# A helical minibinder against a Mycobacteriales barstar-domain protein

A tryptophan on a helix stands out in this binding site, which is otherwise built largely from proline-rich loops and short stretches of strand. The target is a barstar (barnase inhibitor) domain-containing protein from Mycobacteriales.

Target sequence: MTIALSQFLAPQLAPAPSVRGSAPVFGALDVGAPEFSGVRYQAPSGYRVRELRGKKMRTVAGVLDEFAAALQFPYYFGANKDAFDDCLRDLDDYLGSAEGYVVVIRDADQLLADAPQERAWLAEALSETADYWWQREIVFRVVVQGATEGLPSIGLHL

Starting 65-residue binder: SKKSSSKETQEIFQYLFWELWMLIQELDQIENSPDKSEEDKEKIRVLQEAIQIVEKKMEEIEKQQ

Predicted structure:
Amino acid sequence: MTIALSQFLAPQLAPAPSVRGSAPVFGALDVGAPEFSGVRYQAPSGYRVRELRGKKMRTVAGVLDEFAAALQFPYYFGANKDAFDDCLRDLDDYLGSAEGYVVVIRDADQLLADAPQERAWLAEALSETADYWWQREIVFRVVVQGATEGLPSIGLHL
Amino acid sequence: SKKSSSKETQEIFQYLFWELWMLIQELDQIENSPDKSEEDKEKIRVLQEAIQIVEKKMEEIEKQQ
């Protein structure tokens, strides 16, 4: 069973009833390339949607480069995990103020395929980013094309 | 009012959505742990059943909208 992409991206209407958990972040959409191109049009008005290519992110260095390019990290980005975490908390400086930020990742089976042990790092970094923005009443979501081991995701449909 | 009822329904959906997310994370943590005991295997089954129940409730809400 899957959940509508529009619901996954919907604005938060009320505080979460649980304080023990982290904000939802990963959704998986098992569709082909043409259908995945439509994800950006499902985001609410006021969201910023940025597309990343899984084929460019088979390594940690690739992840750092592709995120920096797609999310417009500043020229002084040090290309390391600590700088990555910092930049993900400053998206409003790079992409402008928004009610939501959506990272869409094509070919997610390629994501860290050359360094699968690093998938836990990426999952944690993005989960912490979602928590940071949630505390500011801003949605942060990651929509992946297909599935990626190590990124436990909510199943989505269009 | 119709607006109030729609907002209450969406809030319930979002509550279930957060529960679903937390169940999925908990299941993943157990599935990725080494040396699963029989208790761990039972917990996996219980979590899988809970996920299905929550997903069914969310589906029912979507069909009513």
């Amino acid at each position: 069973m899957t959940i509508a992409l529009s619901q996954f991206l919907a604005p938060q209407l009320a505080p979460a009833p649980s304080v023990r958990g982290s904000a939802p972040v990963f959704g998986a959409l098992d569709v082909g390339a043409p259908e995945f191109s439509g994800v950006r049009y499902q985001a609410p008005s006021g969201y910023r949607v940025r597309e990343l290519r899984g084929k460019k992110m088979r390594t940690v260095a690739g992840v750092l480069d592709e995120f920096a390019a797609a999310l417009q990290f500043p020229y002084y980005f040090g290309a390391n995990k600590d700088a990555f975490d910092d930049c993900l908390r400053d998206l409003d400086d790079y992409l402008g103020s928004a009610e939501g930020y959506v990272v869409v990742i094509r070919d997610a089976d390629q994501l860290l395929a050359d360094a699968p042990q690093e998938r836990a790092w990426l999952a944690e970094a993005l989960s912490e980013t979602a928590d940071y923005w949630w505390q500011r009443e801003i949605v942060f979501r990651v929509v992946v094309q297909g599935a990626t081991e190590g990124l436990p995701s909510i199943g989505l449909h269009l | 009012s119709k607006k109030s009822s729609s907002k209450e329904t969406q809030e319930i959906f979002q509550y279930l959505f957060w529960e679903l997310w937390m169940l999925i994370q908990e299941l993943d943590q157990i599935e990725n742990s080494p040396d699963k005991s029989e208790e761990d295997k039972e917990k996996i089954r219980v979590l899988q059943e809970a996920i299905q129940i929550v997903e069914k409730k969310m589906e029912e809400i979507e069909k009513q909208q």

All structures and binding outcomes here come from computation, not experiment. Each trial makes replacements in the binder and is compared with the reference, the best design up to that point.

## Trial 1: F13Y/Q14W/L20I

Binder Phe13 rests against target Ile3 and Gln7, Gln14 hydrogen-bonds to the target's Pro11–Leu13 loop, and Leu20 grazes target Ile154. Predicted binding is greatly reduced. Tyr13 loses target Ile3, while Trp14 reaches target Gln12 and Trp134 without the old hydrogen bonds, a trade that may be costly.

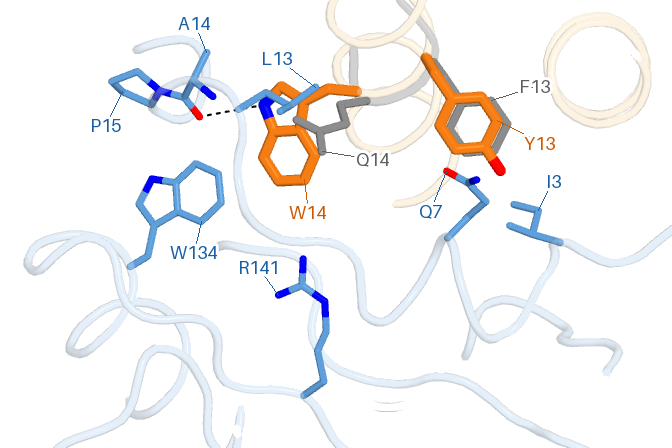
Q14W and F13Y near target Ile3, Gln7, Leu13 and Trp134, with old side chains gray, new ones orange and target residues blue. These views use one predicted model apiece and draw its polar contacts as dashes; the description keeps to bonds found in a majority of the models.

## Trial 2: Q10R/W21L/E62R

Binder Gln10 hydrogen-bonds to target Gln7, and Glu62 to the target's Ala4 backbone. Trp21 spans target Ser22–Phe26 and Ile154. The calculation strongly disfavors the set and finds no reliable binding mode. Leucine probably cannot cover the tryptophan's broad patch, though the charge reversal at 62 is also suspect.

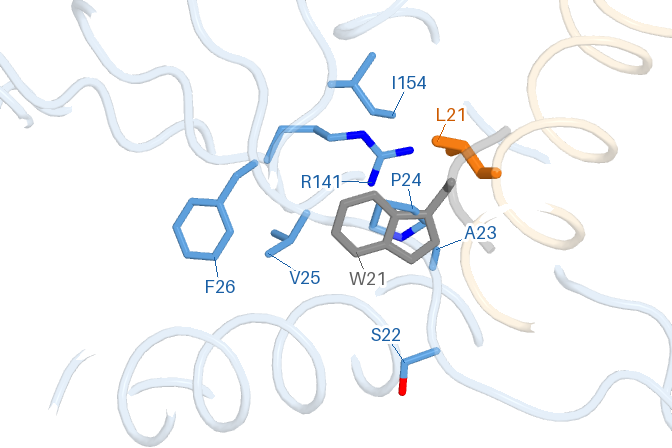
W21L beside target Ala23, Pro24, Phe26 and Ile154.

## Trial 3: Y15F/D28E/E62S

Binder Tyr15 has no lasting contact, Asp28 touches target Pro152, and Glu62 bonds to the target's Ala4 backbone. The combination is predicted to be very damaging. Glu28 keeps its contact, but Ser62 switches to target Gln7, and binder Gln10 and Gln14 lose bonds to target Gln7 and Gln12. Serine may be too short to take over the glutamate's role.

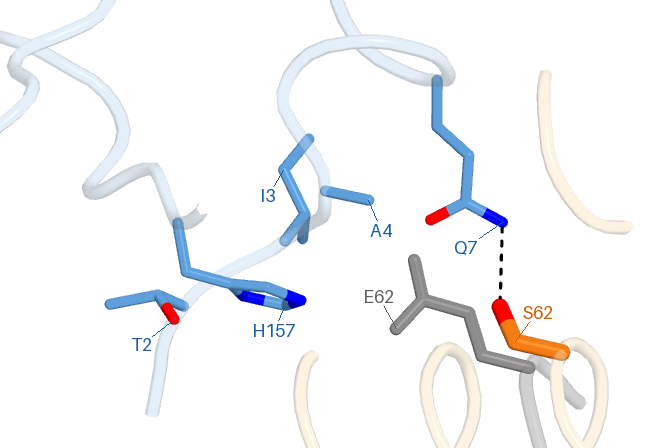
E62S near target Ile3, Ala4 and Gln7.

## Trial 4: F13S/F17W/Q25V

Binder Phe13 meets target Ile3 and Gln7, Phe17 sits among target Ile3, Phe8, Pro24, Arg141 and Ile154, and Gln25 bonds to the target's Pro152 backbone. Predicted binding is sharply reduced, with no dependable placement. Tryptophan may overfill the enclosed space at 17.

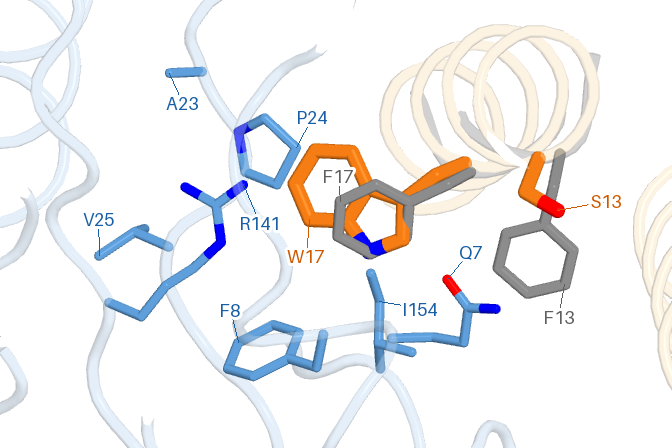
F17W and F13S laid onto the earlier design's pose, near target Gln7, Phe8, Pro24 and Ile154.

## Trial 5: F17L/M22D/E59G

Binder Phe17 occupies that same enclosure, Met22 brushes target Ser22, and Glu59 touches target Met1. These replacements are predicted to be beneficial and enter the reference. Leu17 retains target Phe8, Pro24 and Ile154, Asp22 skims target Gly21 and Ser22, and Gly59 has no steady partner. A smaller hydrophobe at 17 might let the helix settle, but several contacts are lost and the structure does not clearly explain the gain.

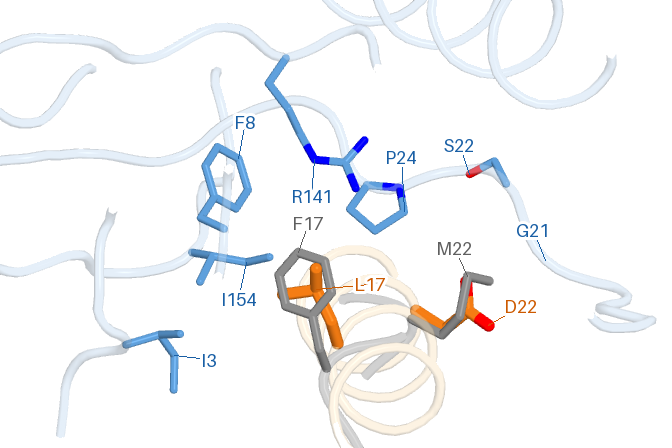
F17L and M22D near target Phe8, Ser22, Pro24 and Ile154.

## Trial 6: W18F/D28V/E55Y

Binder Trp18 lies across target Gly21–Pro24 and Trp134, Asp28 touches target Pro152, and Glu55 touches target Met1. Predicted binding is improved, and all three replacements are carried forward into the new reference.

Phe18 keeps most of the tryptophan's contacts, and Val28 gives target Pro152 a nonpolar partner. Tyr55 covers target Met1–Ile3 and hydrogen-bonds to the target's Gly155 backbone, plausibly bridging the two ends of that chain. Binder Gln25 also gains a bond to target Ser22, while Leu17 leaves target Ile154. Credit cannot be divided among the replacements.

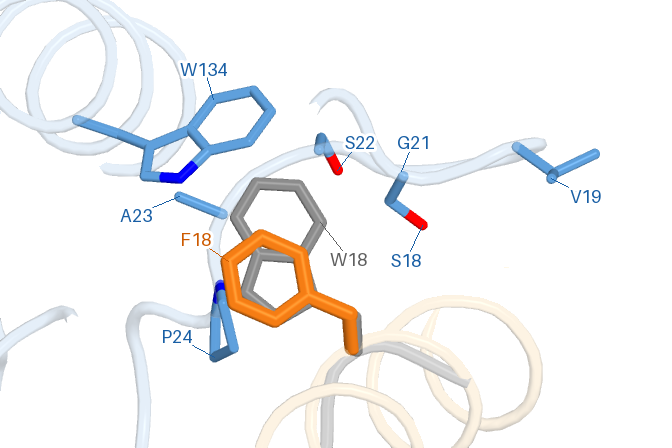
W18F against target Ser22, Ala23, Pro24 and Trp134.

## Trial 7: F18Y/G59Q/Q65L

Binder Phe18 contacts target Ser22–Pro24 and Trp134, Gly59 has no regular partner, and Gln65 bonds to target Gln7. The set is predicted to be neutral, so the reference stays. Tyr18 holds target Pro24 and Trp134, and Leu65 touches target Gln7 without bonding. A new bond from Gln59 to the target's Thr2 backbone may offset the losses.

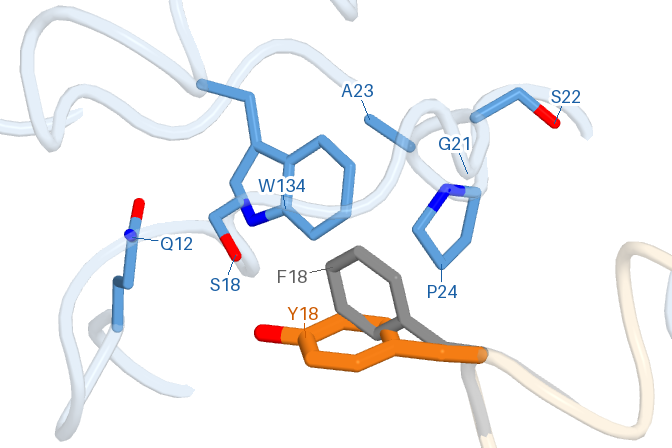
F18Y near target Ser22, Pro24 and Trp134.

## Trial 8: E11P/F13L/Q14N

Binder Glu11 touches target Leu13, Phe13 meets target Ile3 and Gln7, and Gln14 bonds to the backbone of target Pro11 and Leu13. Predicted binding is essentially unchanged. Pro11 disengages, the new leucine keeps only target Gln7, and the shorter Asn14 loses the bonds. This edge of the interface appears forgiving.

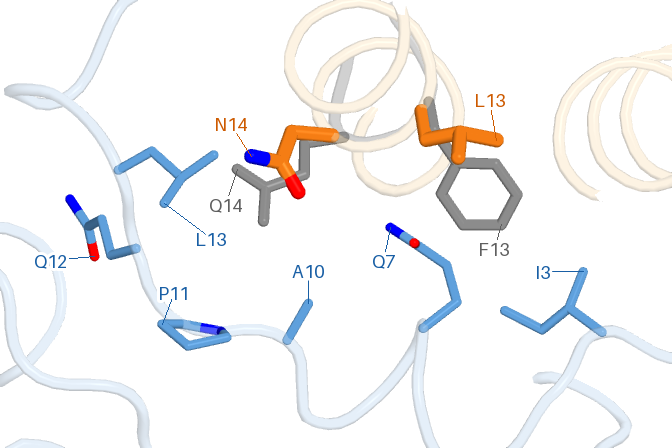
Q14N and F13L near target Gln7, Pro11 and Leu13.

## Trial 9: Q10R/F13I/F18M

Binder Gln10 bonds to target Gln7, Phe13 adjoins target Ile3 and Gln7, and Phe18 covers target Ser22–Pro24 and Trp134. The replacements are predicted to be tolerated, without displacing the reference. Arg10 loses the bond and Ile13 keeps only target Gln7. Met18 still reaches target Pro24 and Trp134, suggesting that a flexible hydrophobe can stand in for the ring.

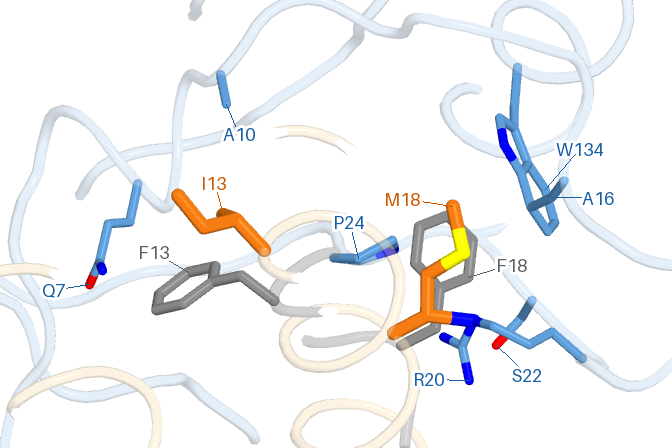
F18M and F13I near target Gln7, Pro24 and Trp134.

## Trial 10: I24R/E62R/Q65A

Binder Ile24 lies along target Pro152–Ile154. Glu62 contacts target Ile3, Ala4 and Gln7, and Gln65 bonds to that glutamine. The changes are predicted to be highly deleterious, and the binding mode becomes uncertain. Arg24 would push a charge into a largely nonpolar contact, and Arg62 cannot accept hydrogen bonds as glutamate does.

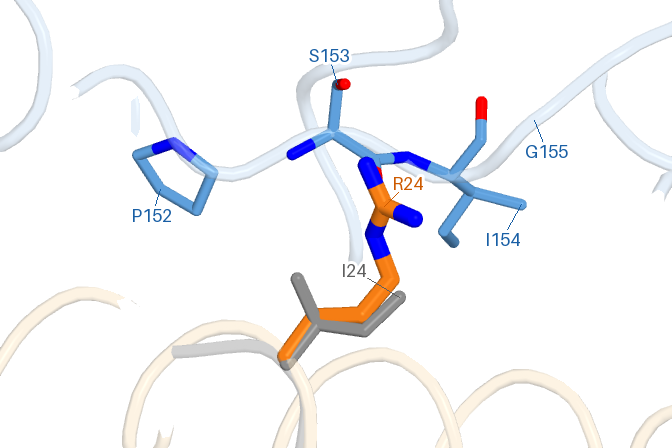
I24R laid onto the earlier design's pose, beside target Pro152, Ser153 and Ile154.

## Trial 11: Q14D/F18T/M58V

Binder Gln14 bonds to the backbone of target Pro11 and Leu13, Phe18 covers target Ser22–Pro24 and Trp134, and Met58 touches target Ile3. Predicted binding falls steeply, leaving no trustworthy complex. All three side chains shorten, and threonine and valine are poor helix formers, so both reach and helix stability may suffer.

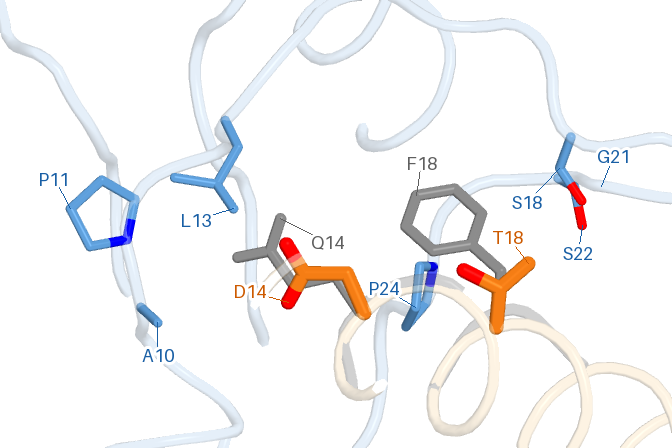
F18T and Q14D laid onto the earlier design's pose, near target Pro11, Leu13 and Pro24.

## Trial 12: Q10L/F18Y/Y55R

Binder Gln10 bonds to target Gln7, Phe18 adjoins target Pro24 and Trp134, and Tyr55 links target Met1–Ile3 to Gly155. This variant is heavily disfavored by the calculation. Leu10 loses its bond, Tyr18 adds target Arg20, and Arg55 keeps only target Met1. Because F18Y appears in a neutral set in trial 7, the broken bridge at 55 is a likelier cause.

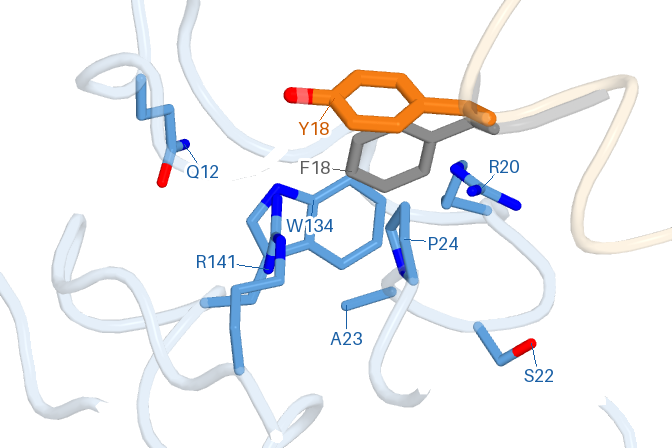
F18Y near target Arg20, Pro24 and Trp134.

## Trial 13: I24H/Q25L/N32S

Binder Ile24 lines target Pro152–Ile154, Gln25 bonds to target Ser22, and Asn32 bonds to the target's Gly150 backbone. Predicted binding is reduced. His24 gains a bond to the target's Ser153 backbone but leaves target Pro152, while Leu25 and Ser32 both lose their bonds. The new polar contact apparently does not repay these losses.

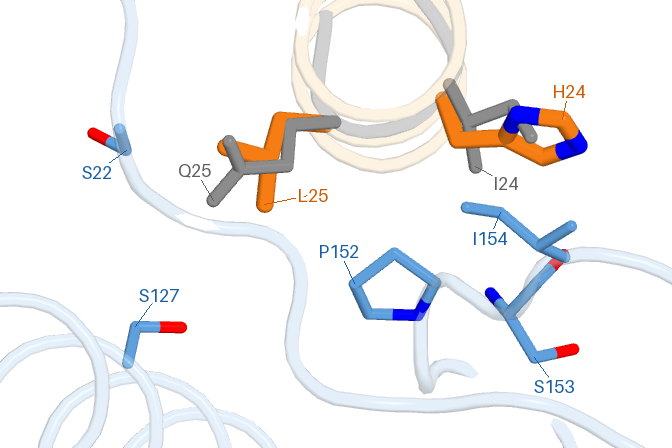
I24H and Q25L near target Ser22, Pro152, Ser153 and Ile154.

## Trial 14: F13Y/Q25R/N32Q

Binder Phe13 touches target Ile3 and Gln7, Gln25 engages target Ser22 and Pro152, and Asn32 bonds to target Gly150. The calculation finds little difference from the reference. Tyr13 loses target Ile3 and Gln32 only skims target Gly150. Arg25 preserves both glutamine contacts, probably because it also pairs a long stem with a hydrogen-bonding tip.

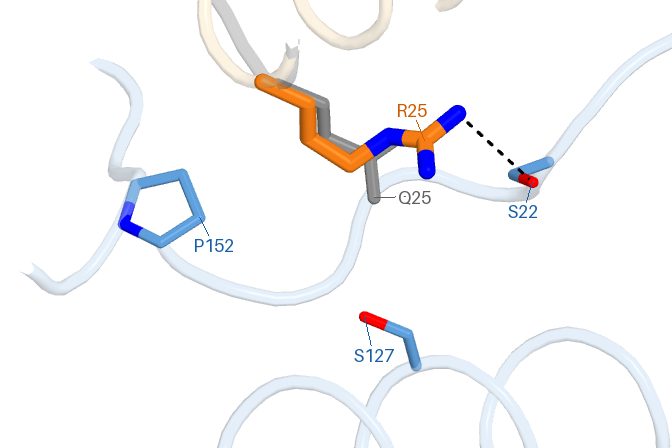
Q25R with target Ser22, Ser127 and Pro152.

## Trial 15: E11D/F18M/L20R

Binder Glu11 touches target Leu13, Phe18 covers target Ser22–Pro24 and Trp134, and Leu20 meets target Ile154. The set is predicted to be severely damaging, with no convincing docked arrangement. Met18 and a proline at 11 each appear in neutral sets, so suspicion falls on the charged Arg20 beside the target's isoleucine.

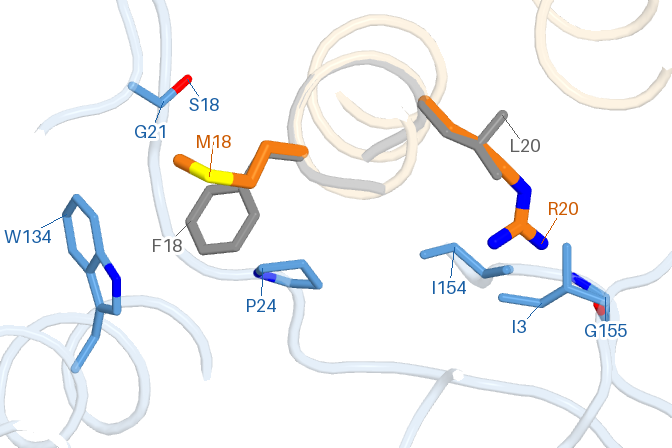
F18M and L20R laid onto the earlier design's pose, near target Pro24, Trp134 and Ile154.

## Trial 16: E11L/F13E/E26Q

Binder Glu11 rests on target Leu13, Phe13 contacts target Ile3 and Gln7, and Glu26 has no persistent partner. The overall effect is predicted to be neutral. Leu11 keeps its contact, Gln26 stays free, and Glu13 hydrogen-bonds to target Gln7. Position 13 evidently need not be hydrophobic.

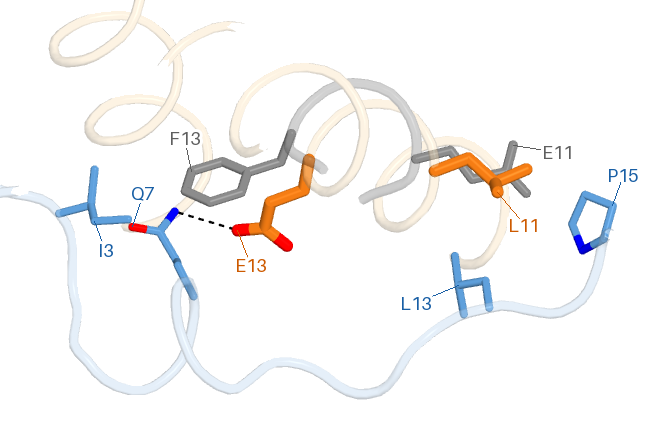
F13E and E11L near target Ile3, Gln7 and Leu13.

## Trial 17: Q14N/F18Y/Y55V

Binder Gln14 bonds to target Pro11 and Leu13, Phe18 lies against target Ser22–Pro24 and Trp134, and Tyr55 bridges target Met1–Ile3 and Gly155. Predicted binding is much reduced. Asn14 loses its bonds, Tyr18 gains one to target Trp134, and Val55 gives up target Ile3 and Gly155. Q14N and F18Y each occur in neutral sets, which points toward position 55.

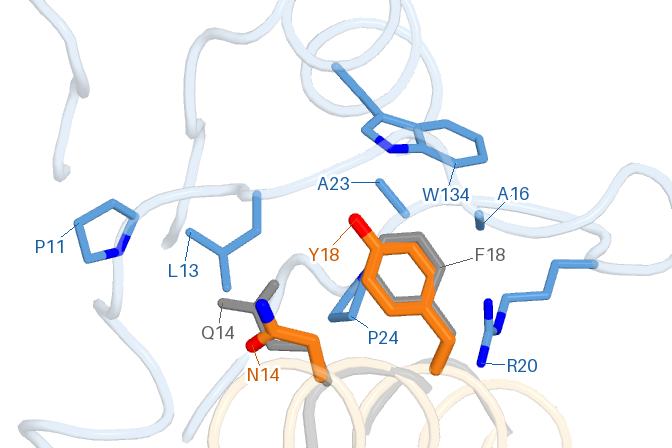
F18Y and Q14N near target Pro11, Leu13, Pro24 and Trp134.

## Trial 18: F18Y/Q25K/Y55V

Binder Phe18 covers target Ser22–Pro24 and Trp134, Gln25 engages target Ser22 and Pro152, and Tyr55 joins target Met1–Ile3 to Gly155. The calculation disfavors the combination. Tyr18 retains target Pro24 and Trp134, Lys25 keeps the serine bond but loses the proline, and Val55 touches only target Met1. Valine again seems too short to bridge.

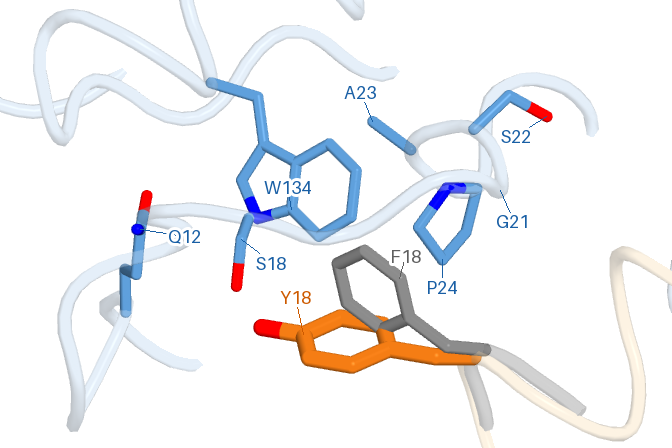
F18Y beside target Ala23, Pro24 and Trp134.

## Trial 19: F18G/Q25Y/E62K

Binder Phe18 contacts target Ser22–Pro24 and Trp134, Gln25 bonds to target Ser22, and Glu62 bonds to the target's Ala4 backbone. These replacements are predicted to be deleterious. Gly18 leaves target Trp134, Tyr25 keeps only target Pro152, and Lys62 merely grazes target Gln7. Lost packing and lost hydrogen bonds could both contribute.

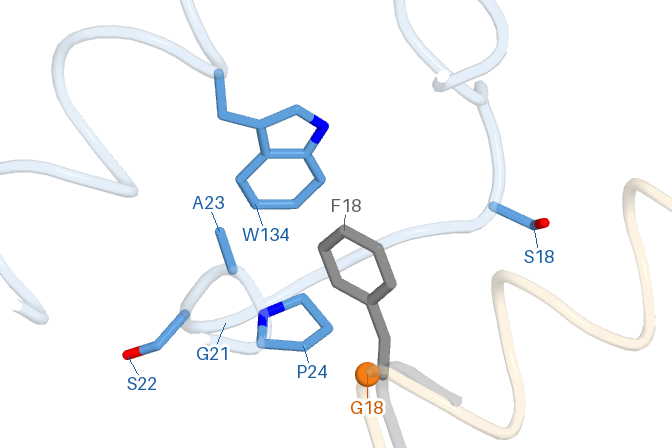
F18G near target Ser22, Pro24 and Trp134.

## The resulting design

The best design overall comes from trial 6 and carries F17L/W18F/M22D/D28V/E55Y/E59G. Its predicted binding is far better than that of the start, and its interface is modelled with confidence.

Final sequence: SKKSSSKETQEIFQYLLFELWDLIQELVQIENSPDKSEEDKEKIRVLQEAIQIVYKKMGEIEKQQ

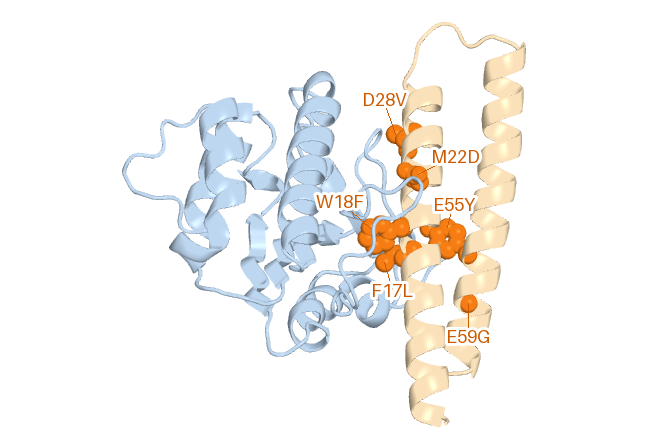
The final complex, with the target pale blue, the binder pale orange and side chains that differ from the start as orange spheres.

## What the target wants

The predictions favor a hydrophobic face on the binder's first helix, though no trial isolates a single replacement. Trp21 is central, covering target Ala23–Phe26, Pro152 and Ile154. Leu20, Ile24 and Val28 follow the target's Pro152–Ile154 stretch. Leucine suits position 17, and position 18 suits a sizeable side chain against target Pro24 and Trp134: phenylalanine, with tyrosine or methionine tolerated in some sets. At 25, the calculation favors glutamine or arginine, which engage both target Ser22 and Pro152.

On the second helix, the predictions favor Tyr55 bridging the target's N-terminus and Gly155, and Glu62 beside the target's Ala4 backbone. Every set replacing either is disfavored, although those removing Tyr55 all include F18Y. Binder positions 11 and 13 are comparatively permissive.

The predictions argue against arginine at binder position 20 or 24, tryptophan at 14 or 17, a small residue at 18, shrinking Trp21, and a positive charge at 62.